# Nanobody substitutions against a Roseobacteraceae acylphosphatase

The target is an acylphosphatase from Roseobacteraceae.

Target sequence: MKARVTGRVQGVAFRAWTRSRADRLGLSGWVCNEDNGSVSALFDGQKGAVLAMIDELWEGPGAASVLDVQTEMVPHDDALSGFYIRY

Starting nanobody, numbered sequentially rather than by an antibody scheme: QVQLVESGGGLVQAGGSLRLSCAASGITISDYAMGWYRQAPGKERELVAGILSFSGRTYYADSVKGRFTISRDNAKNTVYLQMNSLKPEDTAVYYCAAKSVLDGGYTYWGQGTQVTVSS

In silico complex, binder last:
Amino acid sequence: MKARVTGRVQGVAFRAWTRSRADRLGLSGWVCNEDNGSVSALFDGQKGAVLAMIDELWEGPGAASVLDVQTEMVPHDDALSGFYIRY
Amino acid sequence: QVQLVESGGGLVQAGGSLRLSCAASGITISDYAMGWYRQAPGKERELVAGILSFSGRTYYADSVKGRFTISRDNAKNTVYLQMNSLKPEDTAVYYCAAKSVLDGGYTYWGQGTQVTVSS
Repeated sequence: MKARVTGRVQGVAFRAWTRSRADRLGLSGWVCNEDNGSVSALFDGQKGAVLAMIDELWEGPGAASVLDVQTEMVPHDDALSGFYIRY
Repeated sequence: QVQLVESGGGLVQAGGSLRLSCAASGITISDYAMGWYRQAPGKERELVAGILSFSGRTYYADSVKGRFTISRDNAKNTVYLQMNSLKPEDTAVYYCAAKSVLDGGYTYWGQGTQVTVSS
């Protein structure tokens, strides 16, 4: 599942926080800052864990202020391994 | 048709308390990440507090931790914000939000309730 997170979400350790939570949930994928100030991510793994991760994105780290989380279902990719911050 | 109706705002002296309510219709609040946001004049809308839909875990902006408490009553389909030790800096319009964790990720907003904290 792809996600796009808007609000005050860059410069607040959002990507590191996301990686830590995704690792704990056993998810593969990536998280990336976008030029327009949003954060995008891909989460691949167990359906229950993906939904829990999307739920977690509404919280964010303590310095963040999340206004919206938009999601899109995407096909599973067996080539994904681990969870990375992408630049 | 989704409606979120906030109530409980008003004028209060610094150090006082208010309890905001958000009555929801057209959704079941336990299926949504519920939250409170606020916006002061000339400022961006900011997170105050939220409850995650699946875990039920609560989270707060640093500026309100220890003073505000979010809760929900699923039987009444209502979310609350207990605001204690209010400061003039808490003056804002407070909005209830219902946030989808399902495909699409849409947010529903209430019309807001004014909270004014006087010195």

All structures and effects described here come from computation, and none has been measured experimentally.

## L to K at position 52

Binder L52, in CDR2, packs against D55 and E56 on a target helix. The predicted effect of L to K on target engagement is a large reduction relative to the incumbent, which is the starting design. No reliable pose emerges. A lysine would seem to suit these acidic neighbours, but charge complementarity is evidently not enough in this background, and L52 stays.

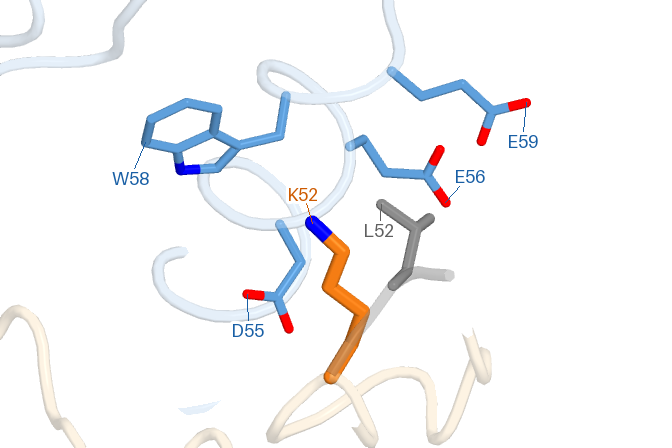
L to K at binder position 52 near target D55, E56, W58 and E59, with the old side chain gray, the new one orange and target residues blue. Only one of the repeated predictions is pictured each time, with dashes for its possible hydrogen bonds; only those that persist from model to model count as bonds in the text.

## V to R at position 101

Binder V101, in CDR3, rests against target D55. For V to R, the computed binding verdict is unfavorable relative to the incumbent. The arginine packs on target L51 and I54 and forms no salt bridge with D55. Placing a charged group beside hydrophobic residues probably costs more than the packing returns, and V101 is kept.

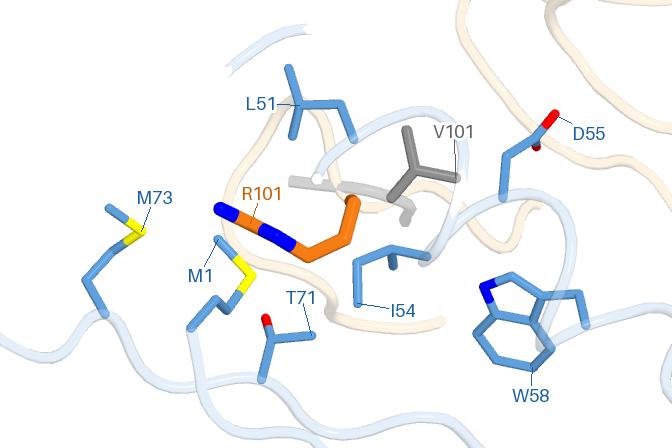
V to R at binder position 101, with target residues including L51, I54, D55 and W58.

## G to S at position 104

Binder G104, in CDR3, hydrogen bonds through its backbone to T71 on a target strand. The binder with G to S is predicted to be a much weaker hit than the incumbent. It has no dependable placement on the target. The close backbone approach may need glycine's small size or conformational freedom, and G104 remains.

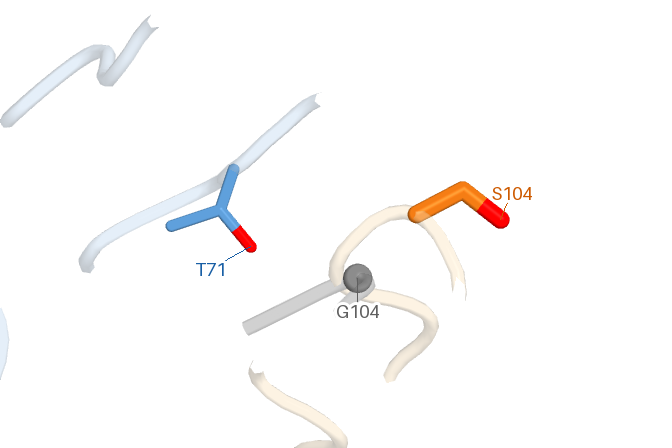
G to S at binder position 104, beside target T71.

## G to S at position 105

The next CDR3 residue, G105, only grazes target W58 and the stretch from D68 to T71. Against the target, the G to S variant is predicted to perform worse than the incumbent. Its pose is uncertain. Such light contacts explain little, though glycine may help the loop turn. The starting design stands.

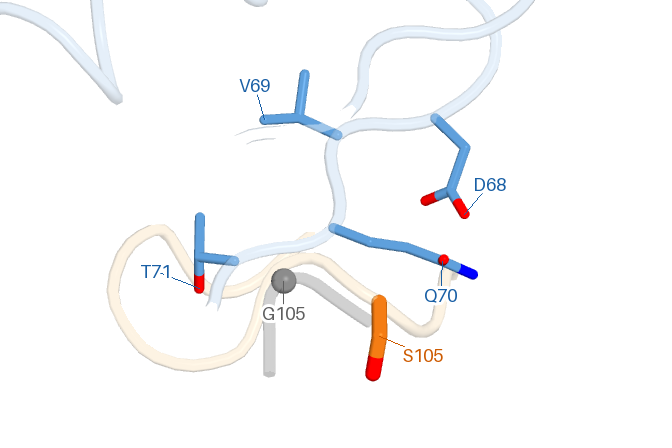
G to S at binder position 105, overlaid on the earlier design's pose near target D68, V69, Q70 and T71.

## L to K at position 52 and K to R at position 99

Binder L52 lies against target D55 and E56, while binder K99, in CDR3, packs on target W58. The modelled effect of the pair on target engagement is an improvement, and this design becomes the incumbent.

K52 forms salt bridges with target E56 and E59, packs on D55 and E59, and hydrogen bonds to the D55 backbone. R99 still packs on W58. Elsewhere, binder D103 gains packing on target M1 and M73 and a hydrogen bond to the M73 backbone. Binder R57 loses its salt bridge to E56, and binder Y59 its hydrogen bond to the W58 backbone.

K52 alone fared poorly and R99 is untested alone, so the gain belongs to the pair. Arginine's flat guanidinium may sit better on the tryptophan, steadying a pose in which K52 can reach the acids.

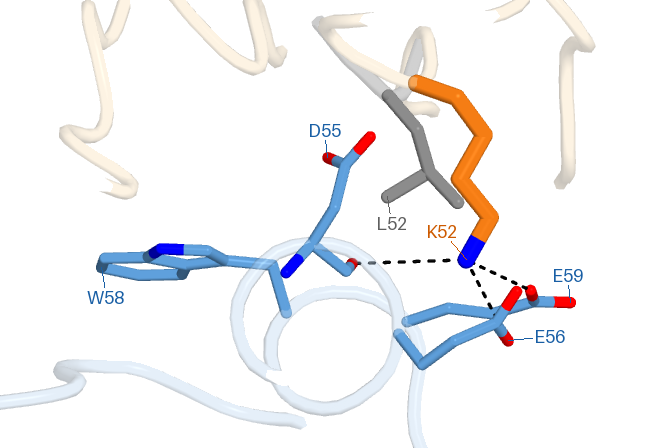
L to K at binder position 52 in the paired design, with target D55, E56, W58 and E59.

## R to I at position 99

Binder R99 packs on target W58. Looking at R to I, the predicted binding verdict is strongly unfavorable. The complex cannot be modelled with confidence. Isoleucine is shorter, branched and uncharged, which suggests that hydrophobic contact cannot replace a long cationic side chain beside this ring. R99 is retained.

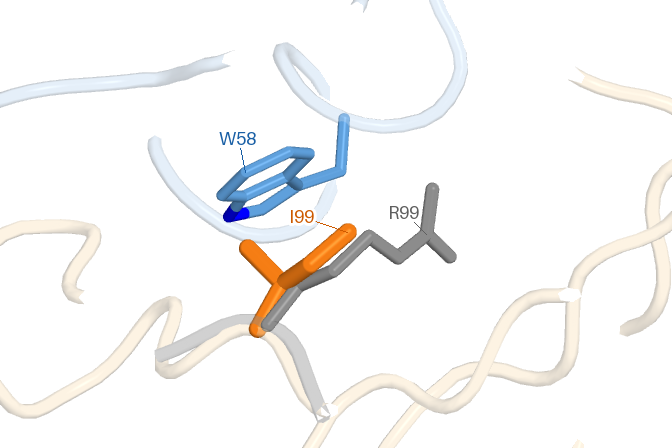
R to I at binder position 99, superimposed on the earlier design's pose beside target W58.

## R to H at position 57 and Y to H at position 59

In CDR2, binder R57 forms a salt bridge with target E59 and lies near the like charge of target R21. Binder Y59 packs on target W58 and E59. The binder with both histidines is a far weaker predicted hit than the incumbent. No convincing pose is found. A mostly neutral histidine could forfeit the salt bridge at 57 or offer less packing surface at 59, but the effects cannot be separated. Neither substitution is kept.

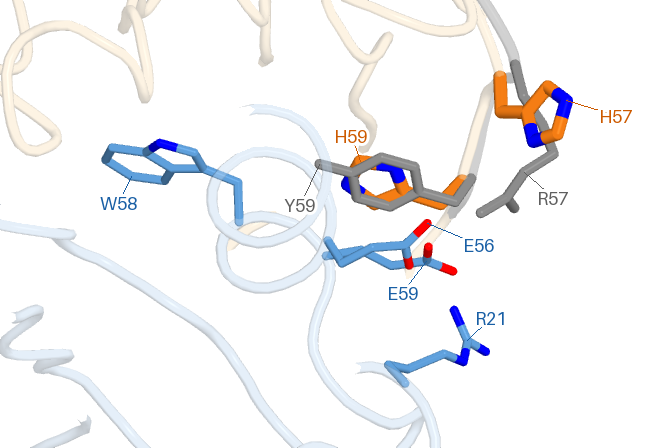
R to H at binder position 57 and Y to H at 59, overlaid on the earlier design's pose with target R21, E56, W58 and E59.

## S to M at position 100

Binder S100, in CDR3, makes a backbone hydrogen bond to target W58. The S to M variant is expected to perform far worse against the target than the incumbent. It yields no trustworthy pose. Methionine has the same backbone groups, so its larger, nonpolar side chain may be disturbing the loop that positions them. S100 stays.

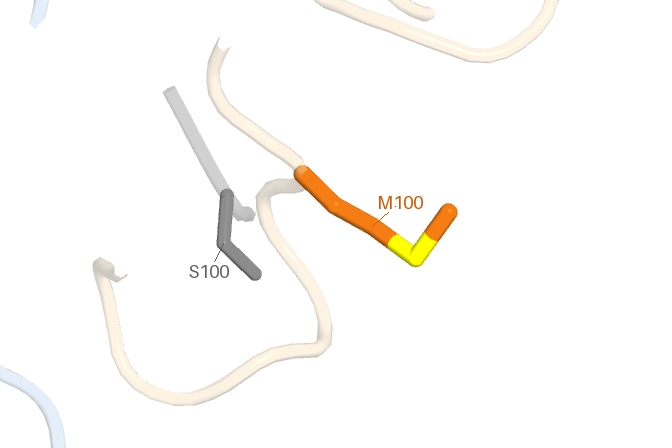
S to M at binder position 100, with no target residue close enough to be drawn.

## Y to W at position 59 and R to I at position 99

Binder Y59 contacts target W58 and E59, and binder R99 also contacts W58. With both substitutions, computed target engagement falls far below that of the incumbent. The placement of the binder is unresolved. I99 was already damaging alone, so this design says little about tryptophan at 59 except that it provides no rescue. Both are dropped.

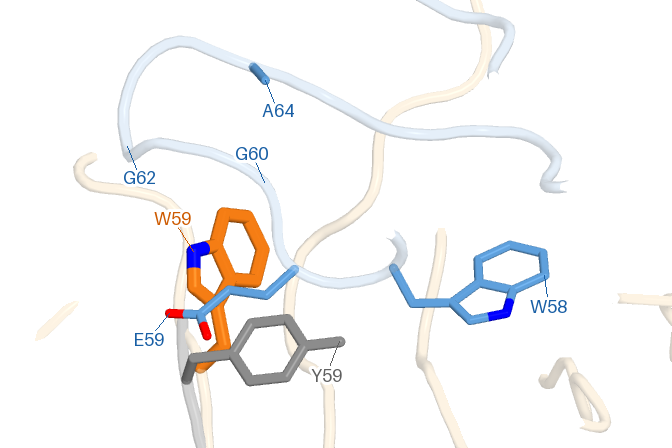
Y to W at binder position 59, laid over the earlier design's pose near target W58, E59, G60, G62 and A64.

## Y to P at position 59 and S to L at position 100

Binder Y59 packs on target W58 and E59, while the backbone of binder S100 hydrogen bonds to W58. For this pair, the modelled binding verdict is heavily unfavorable. No credible pose results. Proline removes the aromatic ring and may distort the binder's strand, while leucine adds bulk where methionine fared badly. Either could be responsible, and the incumbent is unchanged.

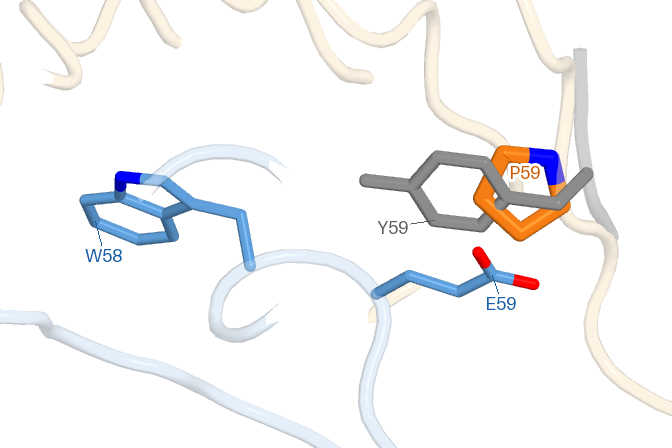
Y to P at binder position 59, placed on the earlier design's pose beside target W58 and E59.

## S to R at position 53

Binder S53, in CDR2, hydrogen bonds to target D55 through its backbone. The binder with S to R is predicted to be a stronger hit and takes over as the incumbent, carrying K52 and R99 with it. R53 keeps the same backbone bond and adds no contact, so the contacts do not explain the gain. Extra positive charge near the acidic helix may help at longer range.

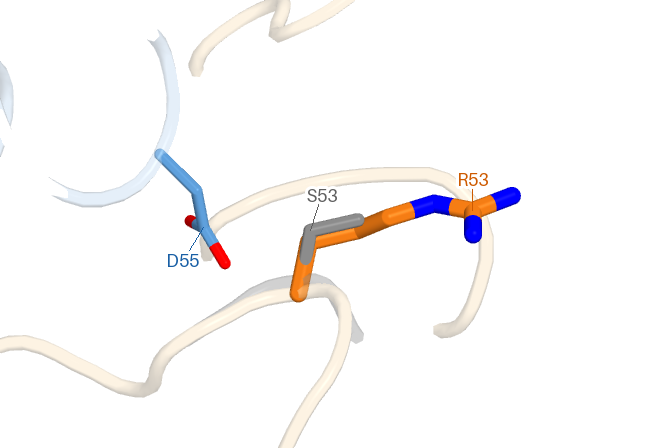
S to R at binder position 53, beside target D55.

## S to I at position 100

Binder S100 still supplies its backbone hydrogen bond to target W58. Against the target, the S to I variant performs far worse than the incumbent in the prediction. I100 holds no stable target contact, and the losses spread: binder F54 leaves target A52, binder V101 leaves D55, and binder D103 leaves M1. Together with the methionine and leucine designs, this suggests that a bulky hydrophobic residue here displaces CDR3. Serine is kept.

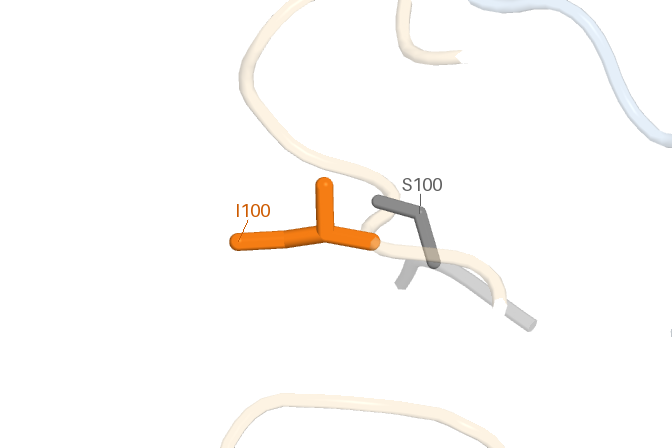
S to I at binder position 100, where no target residue lies near enough to be shown.

## R to E at position 99

Binder R99 lies against target W58. The expected effect of R to E on target engagement is a steep reduction relative to the incumbent. The pose is no longer well defined. Glutamate cannot make a cation–π interaction and brings negative charge toward an acidic surface. The results with isoleucine and glutamate both fit a preference for a long cation, and R99 remains.

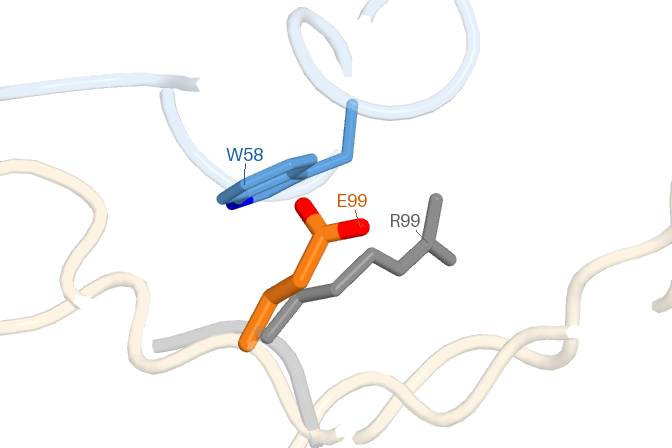
R to E at binder position 99, overlaid on the earlier design's pose next to target W58.

## Y to L at position 59

In the incumbent, binder Y59 packs on target E59. Looking at Y to L, the computed binding verdict is markedly unfavorable. No reliable complex is obtained. This substitution isolates position 59 and suggests that tyrosine's flat ring, its hydroxyl or both provide something an aliphatic side chain cannot. Y59 is retained.

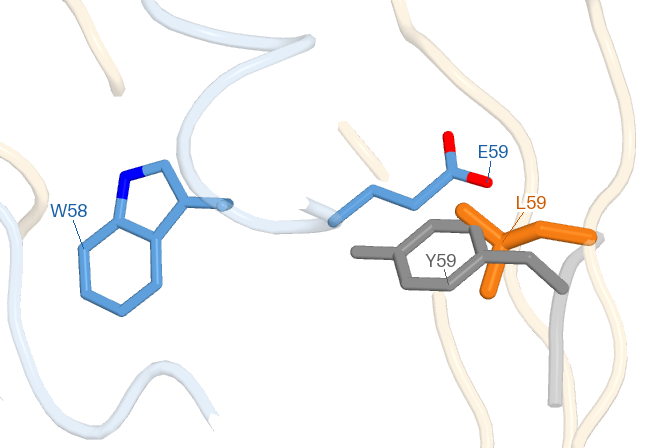
Y to L at binder position 59, with target W58 and E59.

## K to Y at position 52

Binder K52 packs on target D55 and E59 and forms salt bridges with E56 and E59. The binder with K to Y is modelled as a much weaker hit than the incumbent. Its docking is uncertain. Tyrosine cannot make those salt bridges, and its rigid ring may fit poorly where both leucine and lysine have been accommodated. K52 stays.

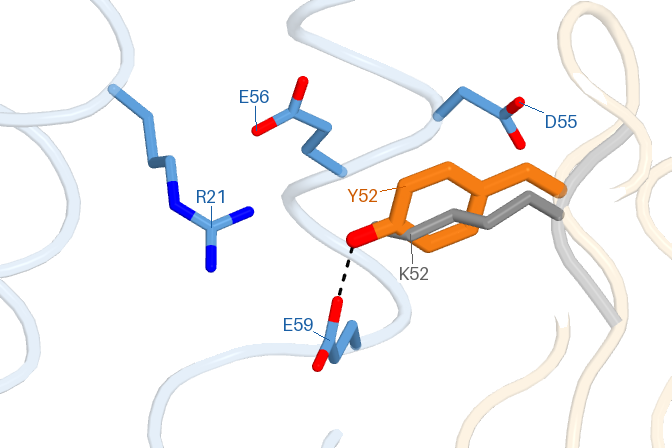
K to Y at binder position 52, among target R21, D55, E56 and E59.

## A to I at position 33

Binder A33, in CDR1, is in only faint contact with target D55 and W58. The A to I variant is predicted to perform far worse than the incumbent. It settles into no dependable pose. Light contact need not mean spare room, and isoleucine may crowd W58 or the neighbouring binder loops. A33 is kept.

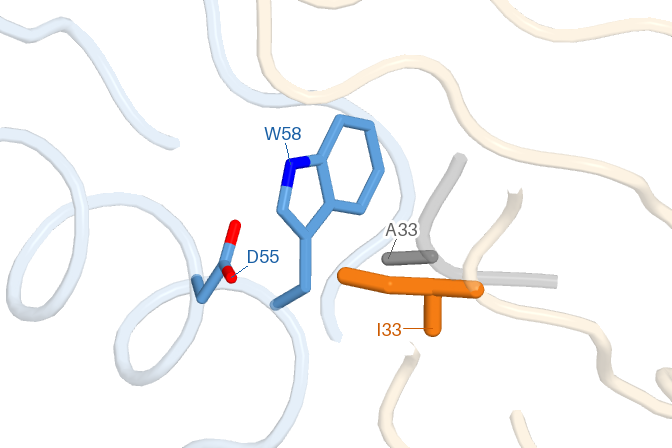
A to I at binder position 33, near target D55 and W58.

## D to I at position 103

Binder D103, in CDR3, packs on target M1 and M73 and hydrogen bonds to the M73 backbone. The predicted effect of D to I on target engagement is a large improvement, and this design becomes the incumbent.

I103 gives up that hydrogen bond but packs on target M1, V50, L51, T71, E72 and M73. Binder G104 gains a backbone-to-backbone hydrogen bond with T71, and binder K52 recovers its bond to the D55 backbone. This largely nonpolar patch between helix and strand probably suits isoleucine better than a carboxylate, which is costly to bury.

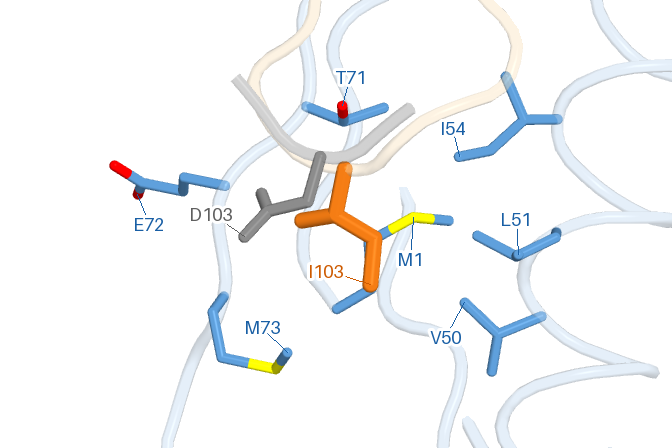
D to I at binder position 103, surrounded by target M1, V50, L51, I54, T71, E72 and M73.

## The resulting design

The best design overall carries K52, R53, R99 and I103. Its interface is modelled with confidence, and its predicted binding is far better than that of the start.

Final sequence: QVQLVESGGGLVQAGGSLRLSCAASGITISDYAMGWYRQAPGKERELVAGIKRFSGRTYYADSVKGRFTISRDNAKNTVYLQMNSLKPEDTAVYYCAARSVLIGGYTYWGQGTQVTVSS

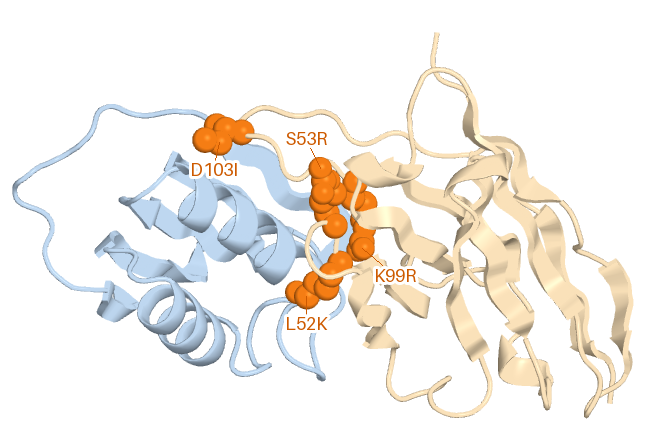
The final complex, with the target pale blue, the binder pale orange and side chains that differ from the start shown as orange spheres.

## What this target wants from a binder

The predictions favor positive charge in CDR2, facing target D55, E56 and E59. Binder K52 and R57 supply salt bridges, R53 and F54 bond to D55 through their backbones, and Y59 packs on E59. Lysine at 52 is favored only alongside arginine at 99, whose long cationic side chain lies on target W58.

Around target M1, V50, L51, I54 and M73, they favor hydrophobic side chains, with isoleucine at binder position 103 and valine at 101. Small residues are preferred at 33, 100, 104 and 105, where they probably preserve a close fit and the backbone bonds to W58 and T71. Framework Y37, R45 and L47 contact target S65 to L67 at both start and finish, although no substitution tests them.

The predictions argue against bulky hydrophobic residues at binder positions 33 and 100, serine in place of either glycine at 104 or 105, isoleucine or glutamate at 99, arginine at 101, tyrosine at 52 and leucine at 59.